# Mutating a minibinder against a histidine phosphatase family protein

The target, a histidine phosphatase family protein from Propionibacteriales: MTTLHLIRHARPAIDPAVRPSDWSLAAESEGIAALRDSRVLPTPARWFSSPEPKAQQTARLLVDGTVEVVNSLREAARDSWFEDPTELDRAVEDYLVKGTVPDGAGWEPRVDVALRIVDTALGVLAAFPDEDSVLVGHGIAFTLLVGALTGTPPDVAAWRSLRMPDHCALALRAEDAFEVVSPWGAWAAG

The starting minibinder: FTDEDDEEWFKEMIEIIVKLFDKMIDRMKKKKDDDDDDKPKLTIKLFFKFLKKNPKVFAVFFRL

Predicted structure:
């Protein structure tokens, strides 16, 4: 039984002078230590990361071995940063549920994000069929991935409750493509 | 959120799966080699998972 593990990056250092995709991790790594100590991460495993610095830095703090950078693991692209968290929350909900993008915000269409993230996940599993894999990435892209793999609509409530970092694991089943065996947040409950 | 929103999501997922198959077929036409890539098998499983869960999307598929 092969498992696919998804890790949402840890909390970034917010810098208004830098594009969000270029933000580094915040100085504290308390959440990363907790994730590591939870022992939910597979050993051995193949590790892949989004190219965004906060994702790569998260991976580096969790594993000492090789981490392959994969561009298609990047977050849903957007040209603007919302100053109001409530406005961002509504925009992401509409995006996840309806595929609607905010006017003038330059968001990548939902279908394009889903295509590249699913293509990547299936490619990794096909390339390493006898190994567990870990993908380090981002909340919106991973919400779309989990929905696609499990045959369900994107789970907005789960997206809204994601931690930084957070972890989810899916198992590949013989008769169904994927089943969630460790939901987001479960690592923190125990 | 409504049945229409869910239906649109599932239609998009079928389109994505078709695009994945097209990419795989294009690789085969270029006769790259004989490696028995598991990706088409995984893609087929995902396709049938969506069809089983979504009868309305199943009807759209039969138009193809």
């Amino acid at each position: 039984m092969t498992t696919l593990h998804l890790i949402r990056h840890a909390r970034p250092a917010i810098d208004p002078a830098v594009r969000p995709s270029d933000w580094s991790l915040a100085a504290e790594s308390e959440g990363i230590a907790a994730l590591r100590d939870s022992r939910v991460l597979p050993t051995p495993a193949r590790w892949f990361s989004s190219p965004e610095p906060k994702a790569q830095q998260t991976a580096r703090l969790l594993v000492d071995g090789t981490v392959e950078v994969v561009n298609s693991l990047r977050e849903a692209a957007r040209d603007s940063w919302f100053e109001d968290p409530t406005e961002l929350d509504r925009a992401v909900e509409d995006y996840l549920v309806k595929g609607t993008v905010p006017d003038g915000a330059g968001w990548e269409p939902r279908v394009d994000v889903a295509l590249r993230i699913v293509d990547t996940a299936l490619g990794v599993l096909a390339a390493f069929p006898d190994e567990d894999s870990v993908l380090v990435g981002h909340g919106i892209a991973f919400t779309l991935l989990v929905g696609a793999l499990t045959g369900t609509p994107p789970d907005v409530a789960a997206w809204r409750s994601l931690r930084m970092p957070d972890h989810c694991a899916l198992a590949l089943r013989a008769e169904d493509a994927f089943e969630v065996v460790s939901p987001w947040g479960a690592w923190a409950a125990g | 959120f409504t049945d229409e929103d869910d239906e649109e999501w599932f239609k998009e997922m079928i389109e994505i799966i078709v695009k994945l198959f097209d990419k795989m077929i294009d690789r085969m036409k270029k006769k790259k080699d004989d490696d028995d890539d598991d990706k088409p098998k995984l893609t087929i499983k995902l396709f049938f998972k969506f069809l089983k869960k979504n009868p309305k999307v199943f009807a759209v598929f039969f138009r193809l």

The binder had 64 residues, so all higher residue numbers below belong to the target. Binder helix 1 ran along target V111, L115 and D119, with W9 reaching toward P153. Helix 2 crossed L122, A126 and L172 and approached the backbone of T150 and F178. All structures and effects on binding described here came from computation, not from measurement.

## Helix 2 and neighboring contacts

The first variant, D6->E/F50->M, changed residues resting against P153 and A148/G151, respectively. It was predicted to bind about as tightly as the start. Both replacements kept those contacts, suggesting some tolerance at these positions.

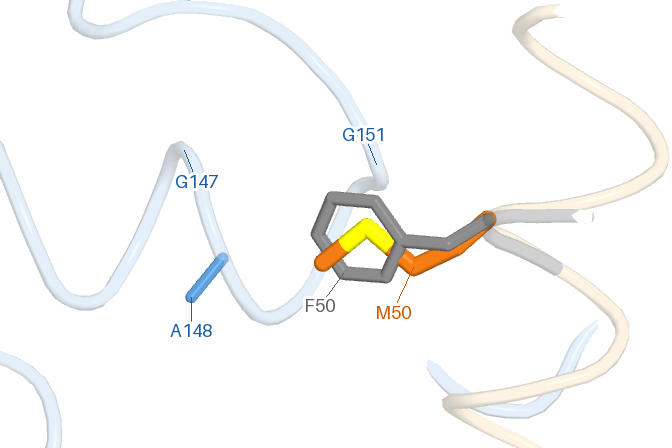
F50->M near target G147, A148 and G151, with the old side chain gray, the new one orange and target residues blue. The close-ups each come from a single predicted structure, whose polar contacts are dashed; some don't hold up in repeat predictions, and the text doesn't count them.

In K39->F/K49->R/F58->A, K39 had formed a salt bridge with D119, K49 had hydrogen-bonded to the F178 backbone, and F58 had no lasting target contact. The combination was computed to be neutral. F39 gave up the salt bridge but still lay against L122 and G123, while R49 preserved the hydrogen bond.

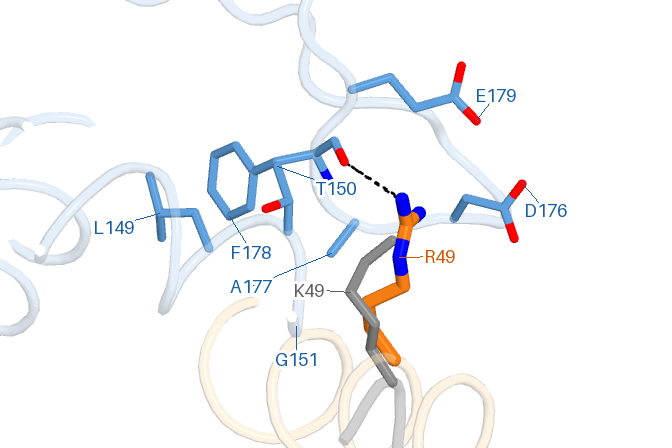
K49->R near target T150, D176 and F178.

L20->V/K39->L altered two neighbors of D119, with L20 also touching L115. Predicted affinity hardly moved. Both K39 and K23 lost their salt bridges to D119, but binder R27 formed one, perhaps compensating.

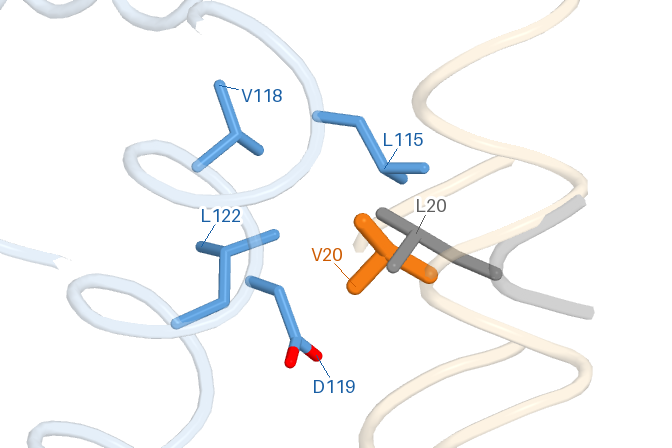
L20->V beside target L115, V118 and D119.

Next came D38->M/L42->Y, where D38 had touched A126 and L42 had sat against L122, L125 and L172. No real change in binding was expected. M38 reached P129 and Y42 traded L122 for A126, so this nonpolar patch seemed to accommodate larger side chains.

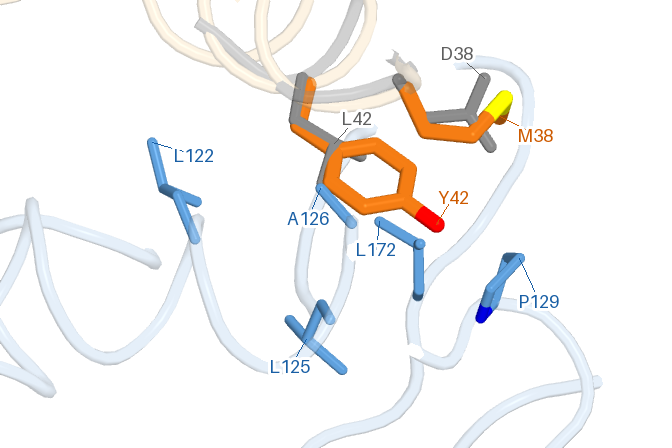
L42->Y and D38->M near target L122, L125, A126, P129 and L172.

D5->H/K49->E replaced the salt-bridge partner of K98 and the hydrogen-bond donor to F178. This variant was also predicted to match the start. The binder shifted, E49 only grazed the target, and R27 took over from K39 at D119, a rearrangement that may have offset the losses.

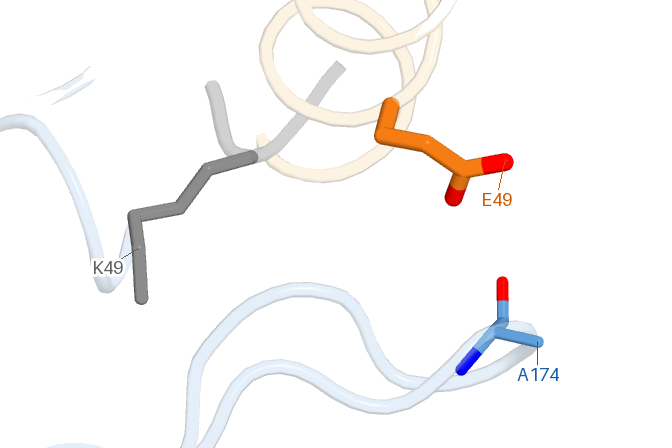
K49->E near target A174, with the old binder superimposed on the new pose.

D35->E/K39->F/K49->R combined a loop position lacking steady target contact with the lysines at D119 and F178. It was expected to be a stronger binder and became the parent sequence. F39 lay on L122 and G123, where glycine leaves room for a flat ring, and R49 bonded to the F178 backbone. Those two mutations had been neutral alongside F58->A, however, and E35 made no steady contact, so the contacts left the gain unexplained.

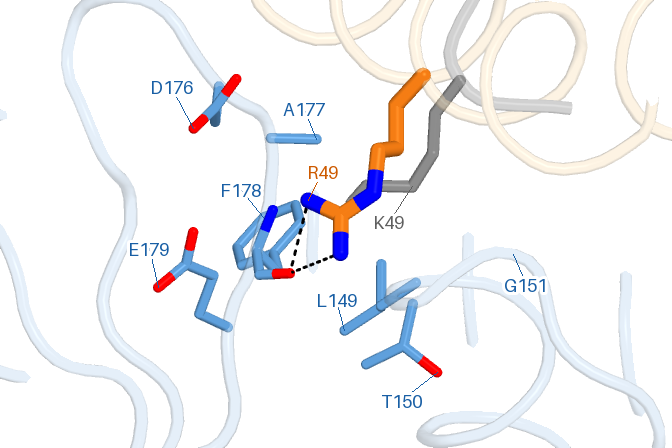
K49->R near target T150, A177 and F178.

## Helix 1 around R110

D6->T/E12->R changed a contact with P153 and the glutamate that paired with R110 and touched V111. The variant was predicted to bind far more weakly, and no reliable pose emerged. Placing arginine opposite R110 plausibly turned attraction into repulsion, although D6->T may have contributed.

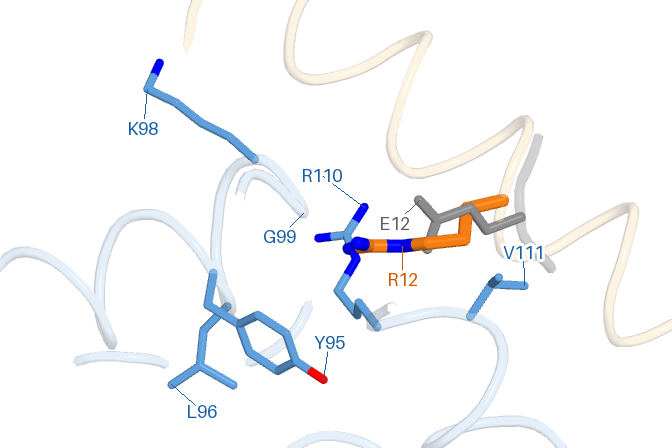
E12->R near target R110 and V111, with the variant superimposed on the earlier design's pose.

E8->Y/E15->Q involved two peripheral glutamates, one brushing K98 and R110, the other V111. The pair was expected to enhance affinity and was carried into the parent sequence. The new side chains remained just as peripheral, but W9 moved from R110, A114 and L144 toward G151 and T152, and L20 gained L122. Any benefit was probably indirect and could not be assigned to either mutation.

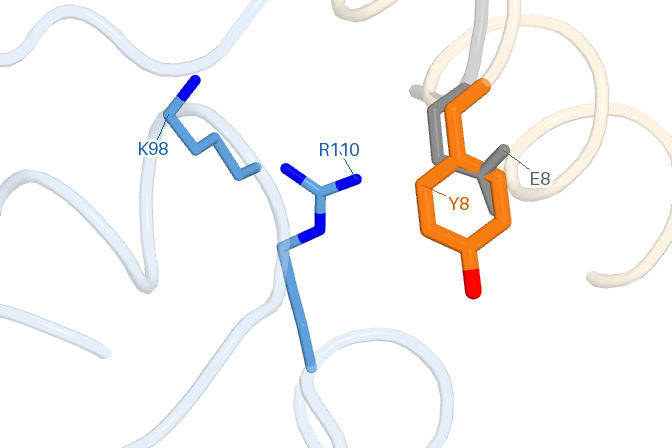
E8->Y beside target K98 and R110.

## Along both helices

In T43->W/R49->Y, T43 had skimmed L122, while R49 had hydrogen-bonded to the backbone of both T150 and F178. The change was computed to be unfavorable. W43 found no steady partner, and Y49 kept only the T150 bond. Tyrosine may have been unable to bridge the two sites as arginine's branched tip could.

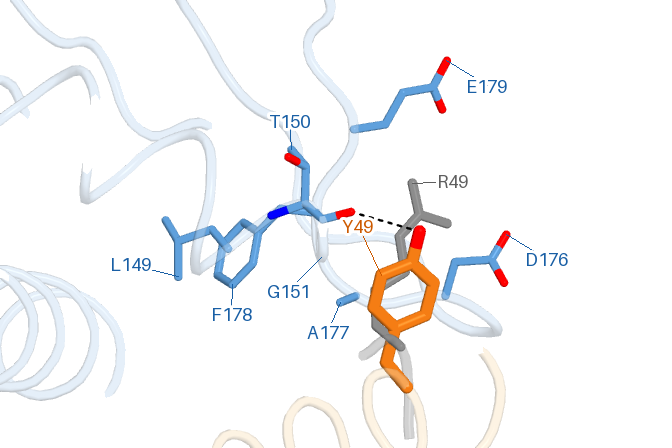
R49->Y near target T150, G151, A177 and F178.

D37->K/K53->E reversed the charges of a loop residue grazing A126 and a helix 2 residue touching G151. A much weaker binder was predicted. E53 still met G151, K37 had no stable contact, and K23 lost its salt bridge to D119 as R27 gained one. These changes did not clearly account for so large a drop.

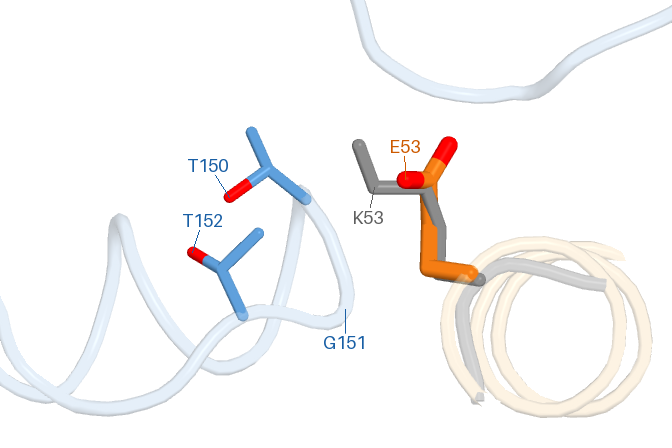
K53->E beside target T150, G151 and T152.

I16->V/I44->E shortened a residue nestled among V111, A114 and L115 and charged another with no steady target contact. It was expected to reduce affinity sharply. V16 no longer reached V111, suggesting an underfilled patch, while E44 may have disturbed the binder's own packing.

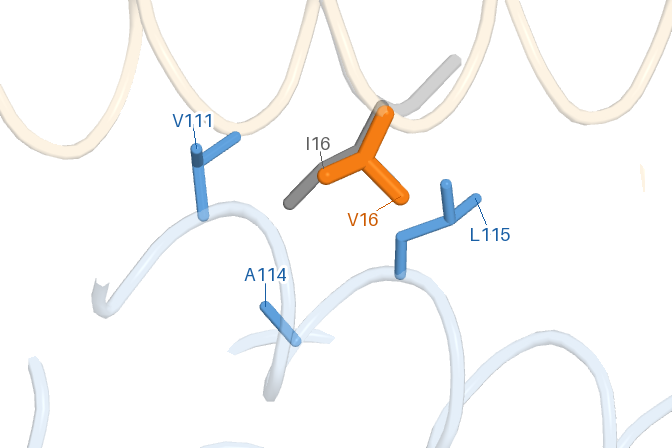
I16->V among target V111, A114 and L115.

L20->Y/R49->L changed the leucine against L115, D119 and L122 together with the arginine bridging T150 and F178. This variant was predicted to bind much more weakly. Y20 gained backbone hydrogen bonds to V118 and D119 but left both target leucines, and L49's side chain could donate no hydrogen bonds. The new polar contacts apparently did not repay those losses.

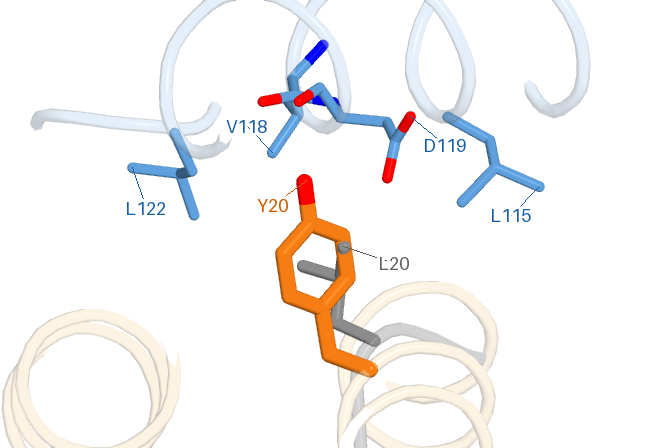
L20->Y near target L115, V118, D119 and L122.

## The rim and the V111 patch

D5->N/Y8->K/K53->E altered residues touching V97, brushing K98 and R110, and touching G151, respectively. Computed binding stayed level with the parent sequence. N5 and K8 both contacted K98, the latter through a backbone hydrogen bond. K53->E was thus tolerable in this setting, and tyrosine at position 8 appeared replaceable.

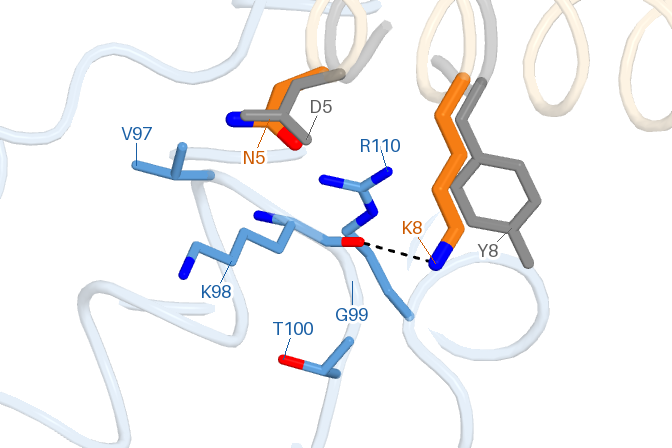
Y8->K and D5->N near target V97, K98 and R110.

In K30->N/D38->R/F50->L, K30 had no regular target partner, D38 touched A126, and F50 only skimmed G151. The result was expected to be a weaker binder. R38 added P129 and a backbone hydrogen bond to A126, so the cost may have lain elsewhere, perhaps in F50's support of the binder's fold.

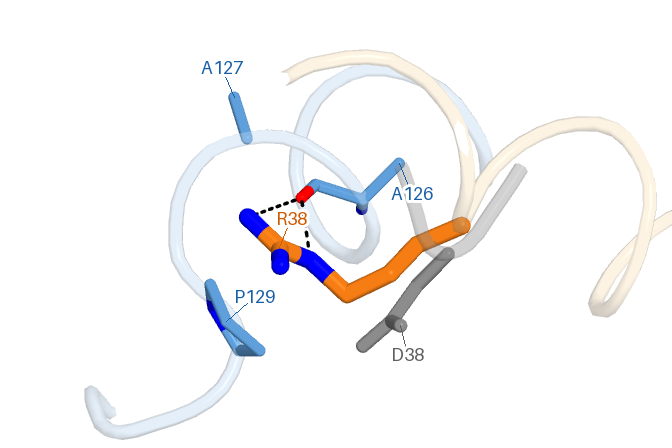
D38->R near target A126, A127 and P129.

D5->N/D38->R/K53->E changed the contacts with V97, A126 and G151. Its predicted effect was negligible. All these contacts persisted, and R38 hydrogen-bonded to the P129 backbone, again adding an interaction without an evident net benefit.

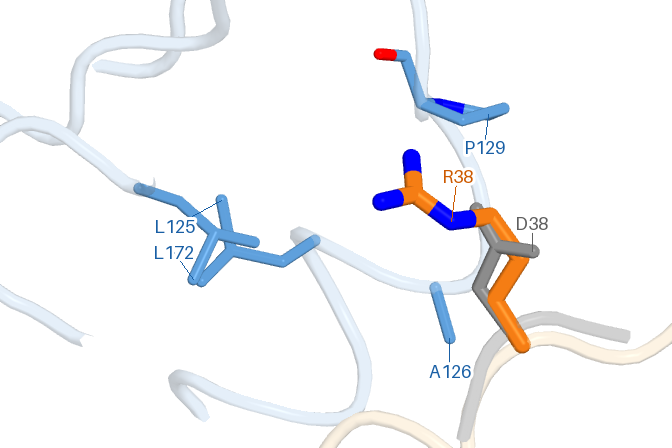
D38->R near target L125, A126 and P129.

I16->V/D38->R/K53->E repeated two of those mutations, now with the isoleucine on V111, A114 and L115 shortened and D5 retained. It was computed to be unfavorable. V16 again lost V111. Comparison with the preceding variant pointed toward I16->V, though the absence of D5->N prevented a clean attribution.

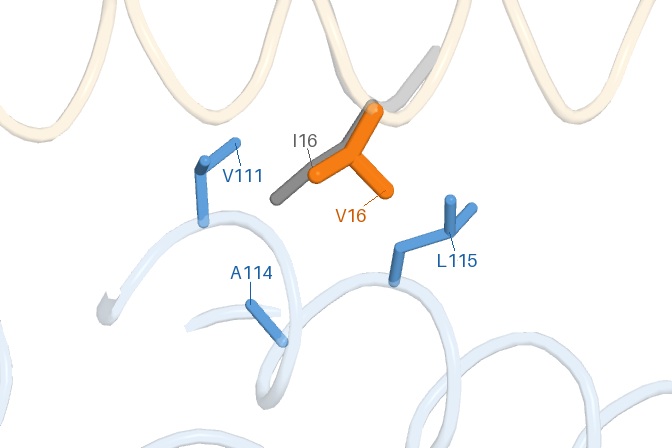
I16->V beside target V111, A114 and L115.

## The P153 loop and the L172 patch

W9->A/E12->V/K52->N replaced the tryptophan lying along G151 to P154 and the salt-bridge partners of R110 and D176. Affinity was expected to fall steeply, and the binder could not be placed with confidence. Losing a broad aromatic surface and both charge pairs was a likely cause, but their shares could not be separated.

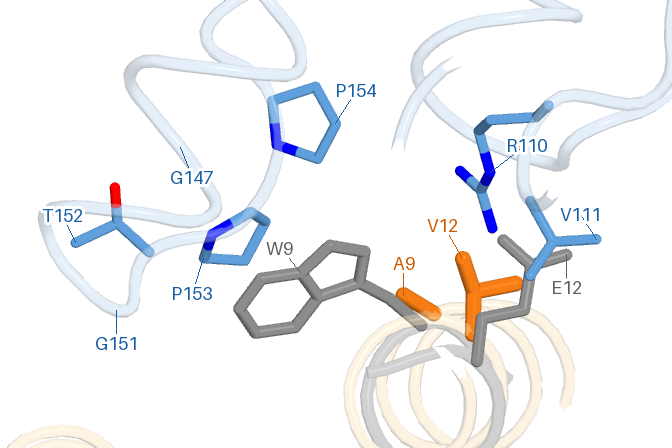
W9->A and E12->V near target R110, V111 and P153, with the variant superimposed on the earlier design's pose.

L42->E/K52->R/N54->T changed the leucine on L122, L125, A126 and L172, the lysine paired with D176, and an asparagine hydrogen-bonded to the G151 backbone. The variant was predicted to bind far more weakly. The pose shifted, E42 kept only A126, and both the salt bridge and the hydrogen bond disappeared. A carboxylate probably suited this greasy patch poorly, whereas the largely nonpolar tyrosine had been tolerated.

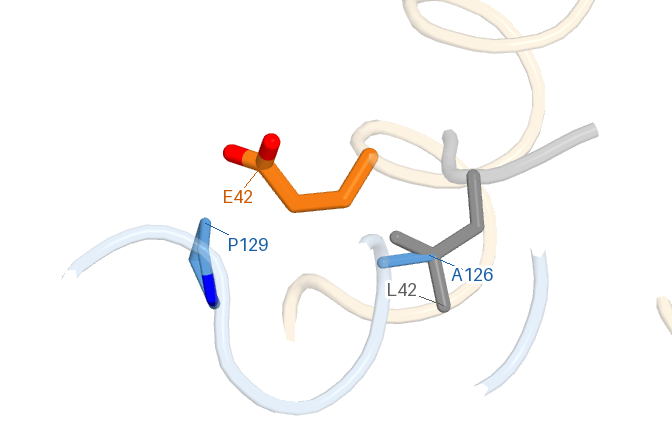
L42->E near target A126 and P129, with the old binder superimposed on the new pose.

## What this target wants

The best design carried E8->Y/E15->Q/D35->E/K39->F/K49->R. It had a confidently modelled interface and was predicted to bind much more tightly than the start.

Its sequence: FTDEDDEYWFKEMIQIIVKLFDKMIDRMKKKKDDEDDDFPKLTIKLFFRFLKKNPKVFAVFFRL

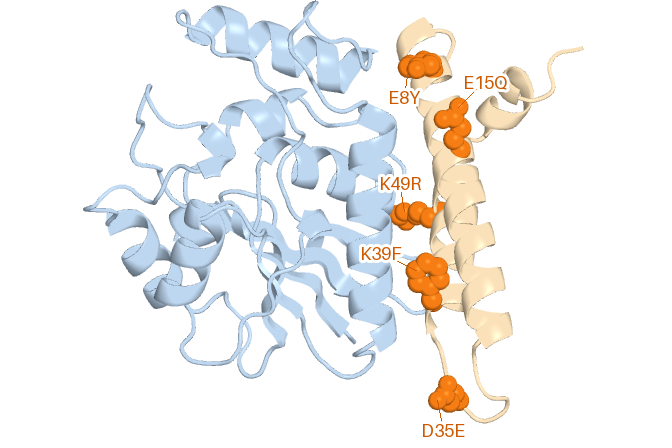
The final complex, with the target pale blue, the binder pale orange and side chains that differ from the start as orange spheres.

The predictions favored a nonpolar center on the binder: tryptophan at 9 against the target's P153 loop, isoleucine at 16 reaching V111, leucine at 20 on L115 and L122, phenylalanine at 39 over G123, and a large, mostly hydrophobic residue at 42 beside L125 and L172. Around it, they favored keeping E12 opposite R110, K23 and K52 opposite D119 and D176, and R49 and N54 as hydrogen-bond partners for the target backbone. The gains also included uncharged residues at 8 and 15, while rim positions 5, 38 and 53 accepted substitutions in some combinations.

The predictions argued against shrinking W9 or I16, losing the acid at 12, placing tyrosine at 20 or a charge at 42, and swapping R49 for leucine or tyrosine. Because every variant combined mutations, these preferences remained inferences about individual positions.